Target, transcription factor E from Methanococcus maripaludis: MLENPLIQQVLFEIMDEDVVGFDVLSVLINTNEVTDDEISRQLDVKLNNIRRILYKLYEARLVDYNREKDEETNWYTYTWKPSLEKVPALVAKKMKNVLKDLKEQLELEETNMFFFCSDCEIKFTFEDAMDSGFRCPQCGGMMYEYDNKKDISILKEQINYLEDEFNKNPLFSAY

Starting antibody Fv, numbered sequentially along each chain: VH: EVQLVQSGAEVKKPGESLKISCKGSGYTFTDFFMHWVRQAPGQRLEWMGSIYAGDGDTAYNQKFKDRFVFSLDTSVSTAYLQISSLKAEDTAVYYCARFVDMYLDYWGQGTTVTVSS VL: DIQMTQSPSSVSASVGDRVTITCSASQGIKDDLNWYQQKPGKAPKLLIYHADTLQSGVPSRFSGSGSGTDFTLTISSLQPEDFATYYCQYDNPSRSTFGGGTKLEIK

Predicted structure:
């Protein structure tokens, strides 16, 4: 289910935003078992880059391999295959943590007053603004009360989006 | 036979730099990753990172990402470890080792680095 | 990151004893666990790779076993030259981890 946006986001982060990683996973899904050299040829990507991506995916439990020794060369041949059965649990855990953080930030935004330095574009809580005498600690300019209704609206939209995506996909139903 | 021969011991002062060499022979140097491993006196082995001899691509242990640089001269089948802004805590033996199939089969003899005032 | 927990940190034994050293990985690593021997002032020497494969030239009294997360190194009958420090290791080009080592001393 590489088309799911939450799965795509988590996999993209695991691969350090390397888009080639999605191409590697796609080759693995389509071929089920393939050598690193063949992935390199199919994608026209240097073998070392393919190996680094495969090792990152292996440490994340997204791929697995078998090895076989070539008796003539004493060199090992690795074949790689996808191992995606744990992806829904991995994504569910990550999304629950993100939701927790967003809900905590929403509560902070709903239960506090904020002050803003328009010159530096920095927002401060009431306590921090009071500690600095309502002057920006960076530039010394006056700070004024900040209307955070937009910030609250954005957080609510983000929370609703994630909850909707999480709840509508049967891959996440047990989480 | 596969051999990894490292440069000799170094005695340095804090703030100086050094460059350790590791010359591989008896194999096709550019087909393999080279790992660098550090061992401070009385301490465990500590992986520093790797470099692929075929194209110079590197991976660093985050602990060593700042002042430690891996490089190559493939014309003489040699890997290098450069340490800048030396500190007393860099006092250690530094090893190179050849990576094969998820293990390190051949090790250099080690280069002892002593950093003291 | 994969962490390698090696035990015991030291062991005293006599020549002829059987010694077992263990290594645990924080997550499954299949059979990608290696064992090295290091004598004072010397580079480490590969003993066993892929959990149970004996490196060429290593005496048959050394053996390895395990897969997944739990691994052992066994020396069936200690010899005087076996007193050294032993390290387990998970290795790949992007990330490698050594265990804390086990010092094997003469009793």
């Amino acid at each position: 289910m590489l088309e799911n946006p939450l799965i795509q986001q988590v996999l993209f982060e695991i691969m350090d935003e390397d888009v080639v990683g999605f191409d590697v996973l796609s080759v693995l899904i389509n071929t089920n078992e393939v050598t690193d050299d063949e992935i390199s040829r199919q994608l026209d990507v240097k073998l070392n880059n393919i190996r680094r991506i495969l090792y990152k995916l292996y440490e994340a439990r997204l791929v697995d391999y078998n090895r076989e020794k070539d008796e003539e060369t004493n060199w090992y041949t690795y074949t790689w295959k996808p191992s995606l059965e744990k992806v829904p649990a991995l994504v569910a855990k990550k999304m629950k943590n993100v939701l927790k953080d967003l809900k905590e930030q929403l509560e902070l935004e709903e239960t506090n007053m904020f002050f803003f330095c328009s010159d530096c574009e920095i927002k401060f809580t009431f306590e921090d603004a009071m500690d600095s005498g309502f002057r920006c600690p960076q530039c010394g300019g006056m700070m004024y009360e900040y209307d955070n209704k937009k910030d609250i609206s954005i957080l609510k939209e983000q929370i609703n989006y994630l909850e909707d995506e999480f709840n509508k996909n049967p891959l996440f139903s047990a989480y | 036979e596969v051999q990894l021969v490292q440069s000799g011991a170094e005695v340095k002062k804090p703030g100086e730099s050094l460059k350790i060499s590791c010359k591989g022979s008896g194999y096709t140097f550019t087909d393999f990753f080279m790992h660098w491993v550090r061992q401070a006196p009385g301490q465990r082995l500590e992986w520093m990172g790797s470099i692929y001899a075929g194209d110079g691509d590197t991976a660093y242990n985050q602990k060593f990402k700042d002042r430690f640089v891996f490089s190559l001269d493939t014309s003489v089948s040699t890997a290098y470890l450069q340490i800048s802004s030396l500190k007393a805590e860099d006092t250690a033996v530094y090893y190179c080792a050849r990576f094969v199939d998820m293990y390190l089969d051949y090790w250099g003899q080690g280069t002892t680095v002593t950093v003291s005032s | 990151d994969i962490q390698m927990t090696q035990s015991p940190s030291s062991v005293s034994a006599s020549v002829g004893d059987r010694v077992t050293i263990t290594c645990s990985a924080s997550q499954g690593i299949k059979d990608d666990l290696n064992w090295y021997q290091q004598k004072p002032g010397k580079a480490p020497k590969l003993l066993i790779y892929h959990a149970d494969t004996l490196q060429s030239g290593v005496p048959s009294r050394f053996s390895g076993s395990g897969s997944g997360t739990d691994f052992t190194l066994t020396i069936s009958s200690l010899q005087p030259e076996d007193f050294a420090t032993y390290y387990c290791q998970y290795d790949n080009p992007s990330r490698s981890t050594f265990g804390g080592g086990t010092k094997l001393e003469i009793k």

All structures and binding changes here were computed, not measured, with a model judging each variant's interface.

The first design, heavy F99→E/light S94→L, was superior to the start by the score. In CDR-L3, serine had only grazed target R52, whereas leucine packed against both R52 and Y55 on a target helix. In CDR-H3, glutamate gave up phenylalanine's faint contact with target Y55. The added nonpolar packing was a plausible cause, though neither mutation was tested alone. This design became the current lead.

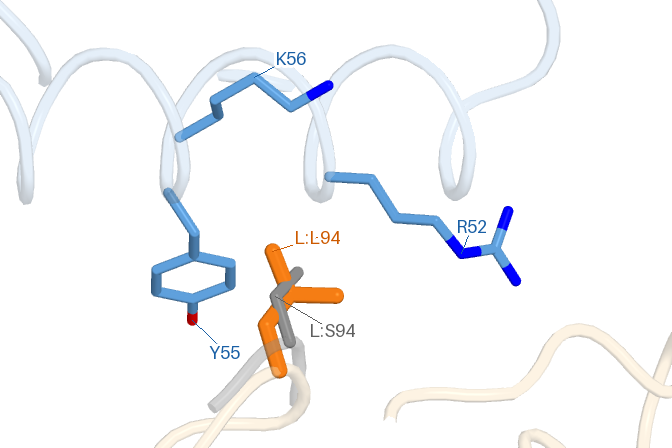
Light S94→L beside target R52, Y55 and K56, with the old side chain gray, the new one orange and target residues blue. Dashes in these pictures mark polar contacts in a single prediction; the description keeps to bonds found in a majority of the models.

With light K30→M/P93→G, predicted affinity was lower, and the pair was dropped. In CDR-L1, methionine lay against target Y58 and Y65 but could not reproduce lysine's salt bridge to D64 or its hydrogen bond to the Y65 backbone. In CDR-L3, glycine surrendered most of proline's packing on target Y55 and may have loosened the loop. Either loss could have mattered.

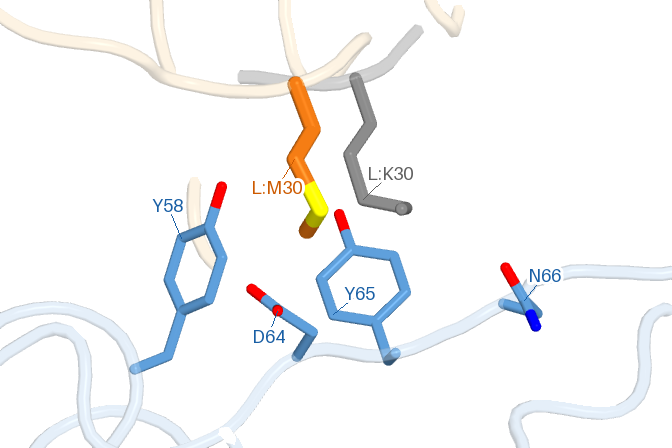
Light K30→M near target Y58, D64, Y65 and N66.

Heavy A53→P left the score essentially unchanged. Neither residue at this CDR-H2 position made lasting contact with the target, and alanine was retained.

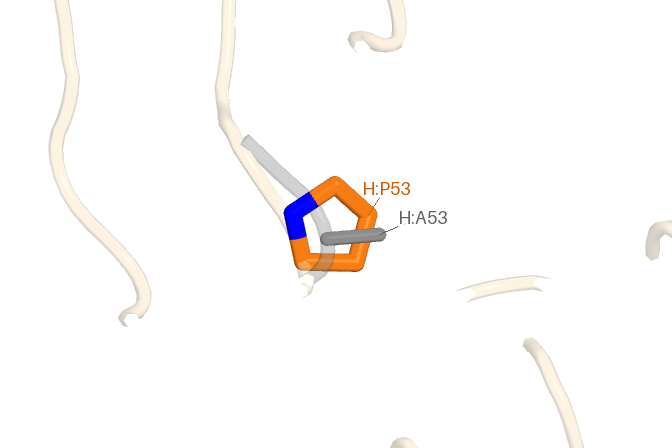
Heavy A53→P, with the old binder overlaid on the new pose and no target residue near enough to draw.

Light H50→D/T53→V was far less likely to bind, by the model, and was discarded. In CDR-L2, histidine had rested against R67 and Y76 on the target's strands, while threonine had brushed Y76. No reliable pose emerged, so the new contacts were unknown. Aspartate might seem a natural partner for arginine, but losing the histidine ring, the threonine hydroxyl or both may have outweighed any attraction.

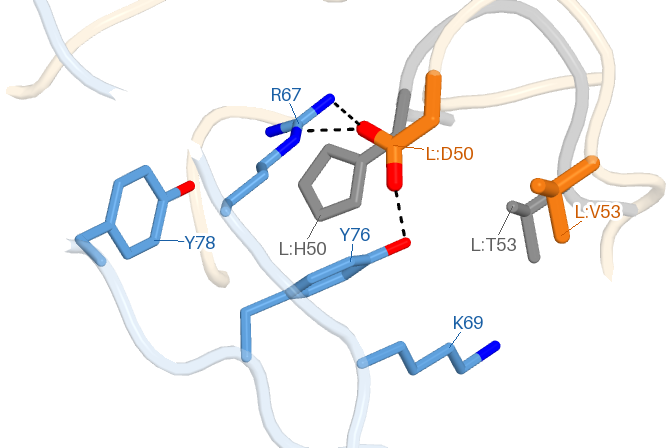
Light H50→D/T53→V with target R67, K69, Y76 and Y78.

For heavy D55→S/light D31→N/light R95→H, predicted affinity held about level. Asparagine in CDR-L1 replaced a salt bridge to target R67 with hydrogen bonds, and histidine in CDR-L3 lost arginine's salt bridge to target E59. Serine in CDR-H2 came just within reach of target R52, while heavy D31 gained contacts with target K46 and N48. Gains and losses may have cancelled, and the current lead stood.

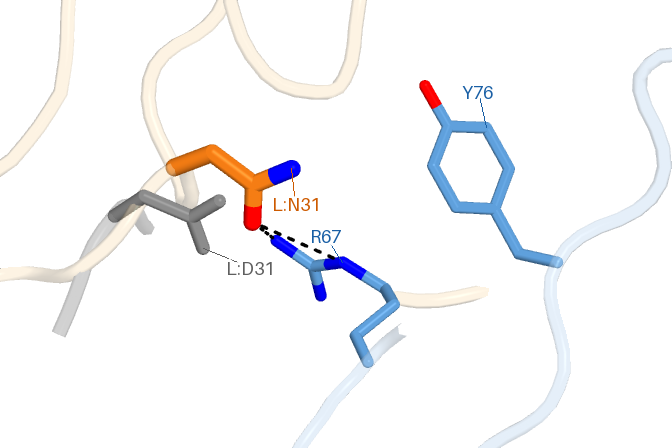
Light D31→N near target R67 and Y76.

Heavy D57→S/light K30→S proved far inferior by the score and was set aside. It removed two salt bridges at once, from heavy D57 to target R52 and from light K30 to target D64. The model could not place this variant with confidence. Serine, short and uncharged, was probably a poor substitute at one or both sites.

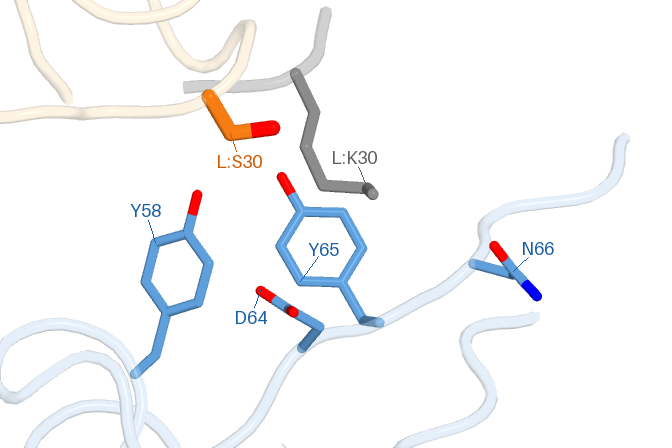
Light K30→S with target Y58, D64, Y65 and N66.

The model rated heavy D57→L/heavy D101→S/light D31→G less likely to bind than the current lead. Leucine kept the packing on target R52 without the salt bridge. Serine in CDR-H3 hydrogen-bonded to target Y78 through the backbone but no longer packed against it, and glycine left target R67 almost untouched. All three contacts had thinned, so no single mutation could be blamed, and none was kept.

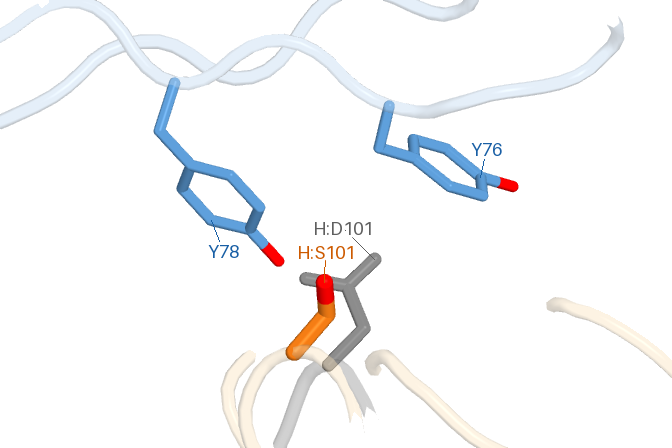
Heavy D101→S beside target Y76 and Y78.

Light T53→M lowered predicted affinity and was not adopted. Threonine had made only glancing contact with target Y76, and the longer methionine merely skimmed K69 and Y76. These contacts did not explain the decline.

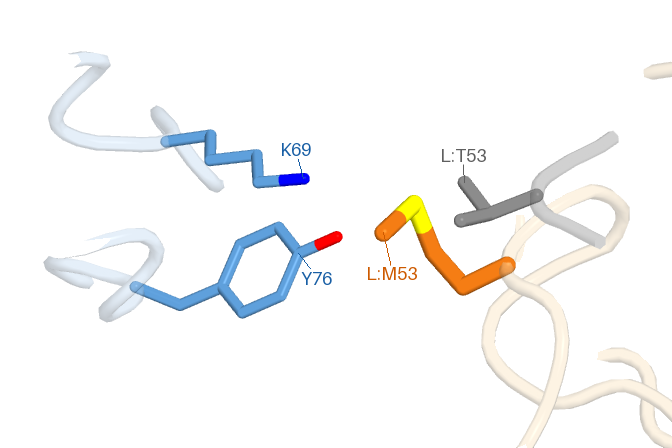
Light T53→M near target K69 and Y76.

Heavy D55→L was superior by the score and became the current lead. Aspartate had made no consistent target contact, and leucine only brushed target N49 and R52. More changed around it: heavy Y52 traded a hydrogen bond to target N48 for packing on R52, heavy D57 gained a salt bridge to target K56, and heavy D31 formed a backbone hydrogen bond with target N48. The benefit therefore seemed indirect, perhaps from better seating of the heavy chain loops.

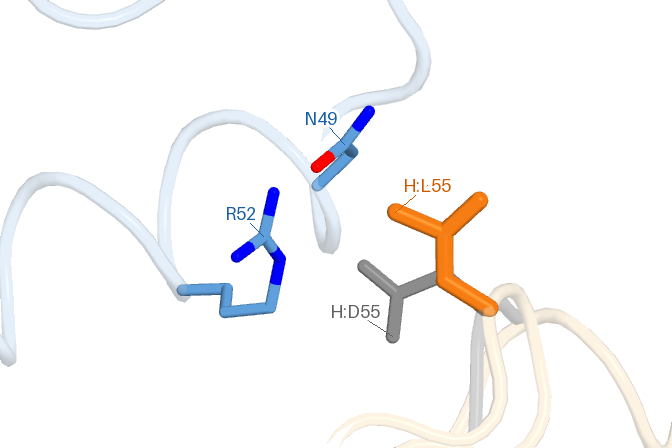
Heavy D55→L near target N49 and R52, with the old binder overlaid on the new pose.

Predicted affinity was much lower for light D31→V/N92→R, which went no further. Valine packed against target R67 in place of the salt bridge, and arginine in CDR-L3 turned a hydrogen bond with target E59 into a salt bridge. However, the pose shifted, and light Y49 and T53 lost their contacts with target Y76, T53 also losing K69. An attractive new charge pair apparently could not offset that disruption.

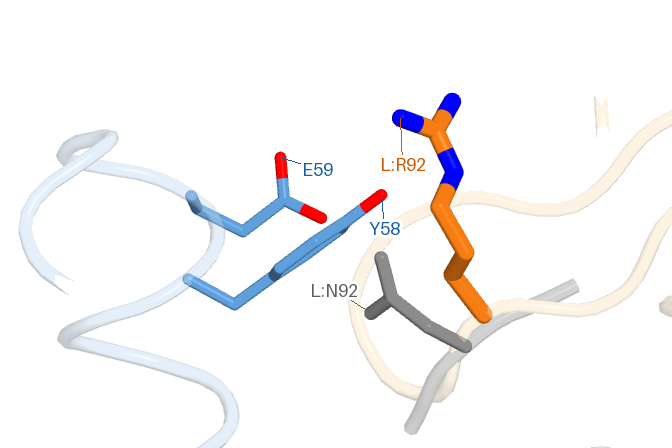
Light N92→R beside target Y58 and E59.

Light L94→Y was about as likely to bind as the current lead, by the model. Leucine now packed on target Y55 and K56, and tyrosine covered R52 as well, but heavy chain contacts with target N48 and R52 were lost. The position seemed to accept either bulky side chain, and leucine stayed.

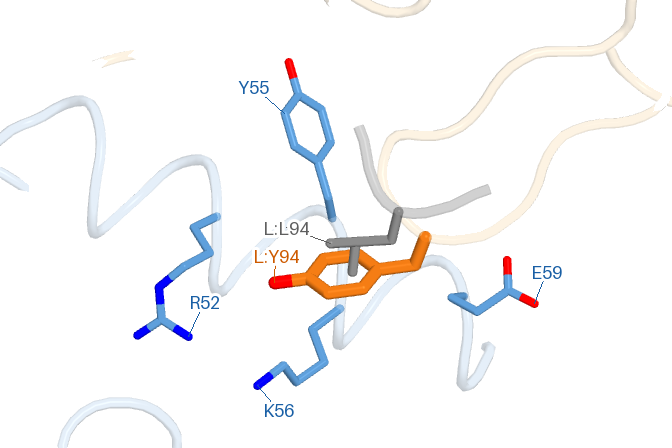
Light L94→Y among target R52, Y55, K56 and E59.

Heavy M102→L/light N92→I made little difference to the score and was not carried forward. Leucine in CDR-H3 packed against target Y55 and Y65 just as methionine had, as expected of a similar nonpolar residue. Isoleucine exchanged the hydrogen bond to target E59 for packing on Y58, suggesting that this bond was replaceable.

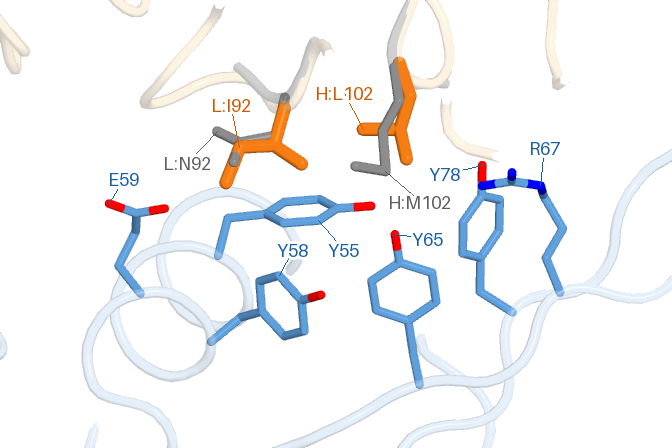
Heavy M102→L/light N92→I with target Y55, Y58, E59, Y65, R67 and Y78.

Light T53→K came out inferior by the score, so threonine remained. In the current lead it hydrogen-bonded to target K69 and Y76. Lysine kept only packing on Y76, and light Y49 and H50 both lost their packing on that ring. Since neutral methionine had also scored lower, side chain length seemed a likelier common problem than charge.

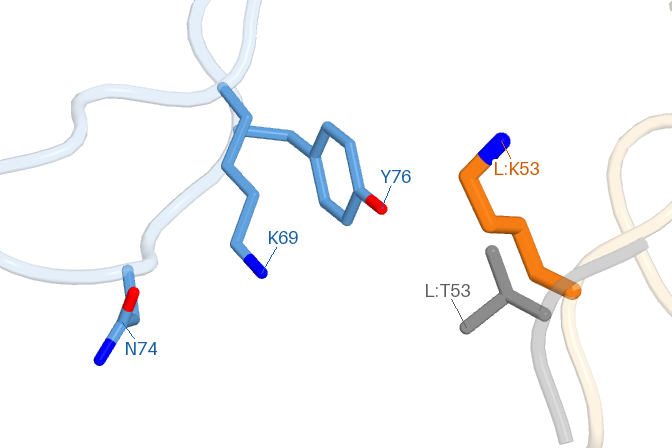
Light T53→K near target K69, N74 and Y76.

Light D31→W raised predicted affinity and became the current lead. Aspartate had formed a salt bridge with target R67. Tryptophan instead lay along target Y65, N66 and R67, with a backbone hydrogen bond to Y65, while light K30 gained packing on target Y58. The gain came even though light D32 also lost its salt bridge to R67, suggesting that broad coverage of this strand was worth more than pairing its charge. Glycine and valine, tried in combinations, had offered far less surface.

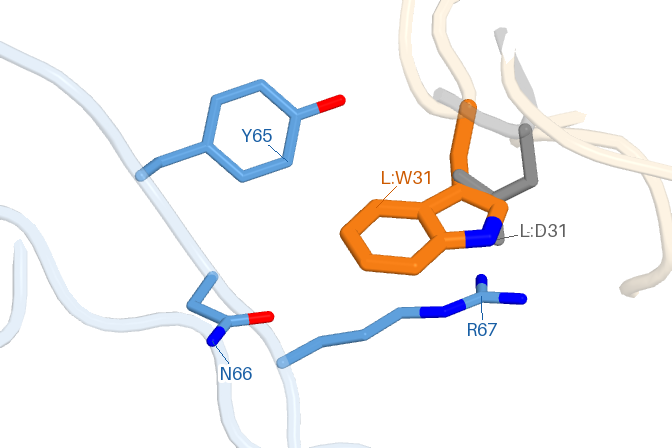
Light D31→W beside target Y65, N66 and R67.

Heavy F32→Y/L55→D/D57→R was more likely to bind, by the model, and took over as the current lead. Arginine formed a salt bridge with D18 in a target loop and packed on R52, despite the nearby positive charges of R52 and K56. The restored heavy D55 took on the salt bridge to target R52 that D57 had made, which may explain why aspartate now suited a position where leucine had been preferred. Tyrosine in CDR-H1, like phenylalanine, only grazed target N48, while heavy T30 gained hydrogen bonds to target K46. The individual contributions were not separated.

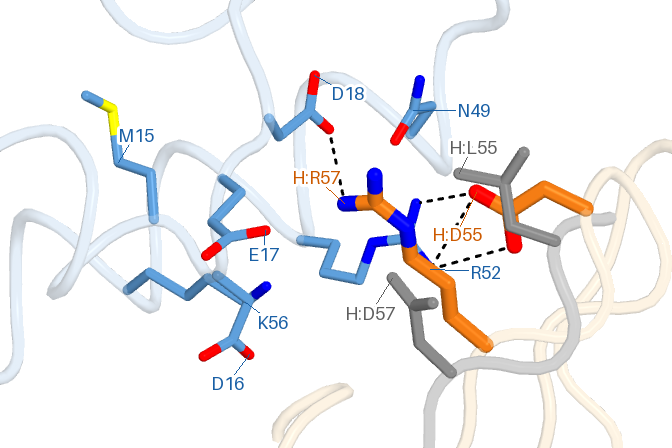
Heavy D57→R/L55→D with target M15, D16, E17, D18, N49, R52 and K56.

Heavy R57→S/light W31→D/light L94→S was far inferior by the score and was rejected. Heavy S57 hydrogen-bonded to target R52 but no longer reached D18. Light D31 regained the salt bridge to target R67 at the expense of tryptophan's packing, and light S94 kept R52 while losing target Y55 and K56. The pose moved, and heavy T30 and D31 lost target K46. Shrinking three large side chains together probably removed more than the new contacts replaced.

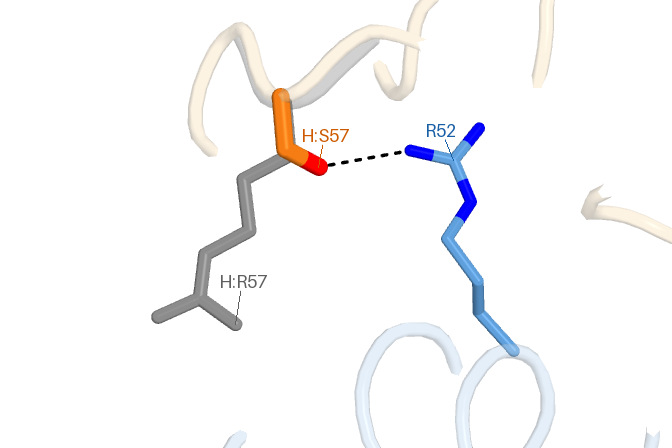
Heavy R57→S near target R52, with the old binder overlaid on the new pose.

The best design overall carried heavy F32→Y/D57→R/F99→E and light D31→W/S94→L. Its predicted affinity was much higher than the start's, and its interface was modelled with confidence.

Final sequence: VH: EVQLVQSGAEVKKPGESLKISCKGSGYTFTDYFMHWVRQAPGQRLEWMGSIYAGDGRTAYNQKFKDRFVFSLDTSVSTAYLQISSLKAEDTAVYYCAREVDMYLDYWGQGTTVTVSS VL: DIQMTQSPSSVSASVGDRVTITCSASQGIKWDLNWYQQKPGKAPKLLIYHADTLQSGVPSRFSGSGSGTDFTLTISSLQPEDFATYYCQYDNPLRSTFGGGTKLEIK

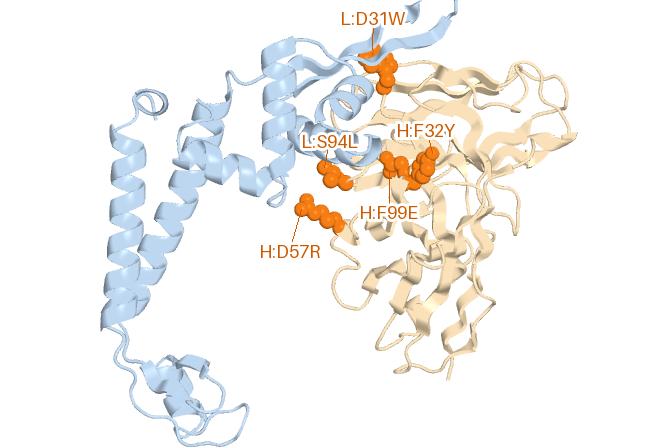
The final complex, with the target pale blue, the binder pale orange and side chains differing from the start as orange spheres.

On this target, the predictions favored broad packing supported by well-placed charges. Along the target strand from Y65 to R67, they favored a large aromatic at light 31, the clearest single gain in direct contact, beside light K30 paired with target D64. The helical face of target R52, Y55 and K56 suited leucine or tyrosine at light 94, with light P93 and a nonpolar residue at heavy 102 also covering Y55. In CDR-H2, the preferred arrangement was heavy D55 for target R52 together with heavy R57 for target D18. Heavy T30 and D31 held target K46, and light N92 and R95 met target E59, although those two light chain contacts appeared replaceable.

The predictions argued against long side chains at light 53. Less certainly, because these mutations came in groups, they disfavored losing light K30 or H50, serine at heavy 57, arginine at light 92, and glycine or valine at light 31. A new salt bridge was not enough when packing was lost and the pose shifted.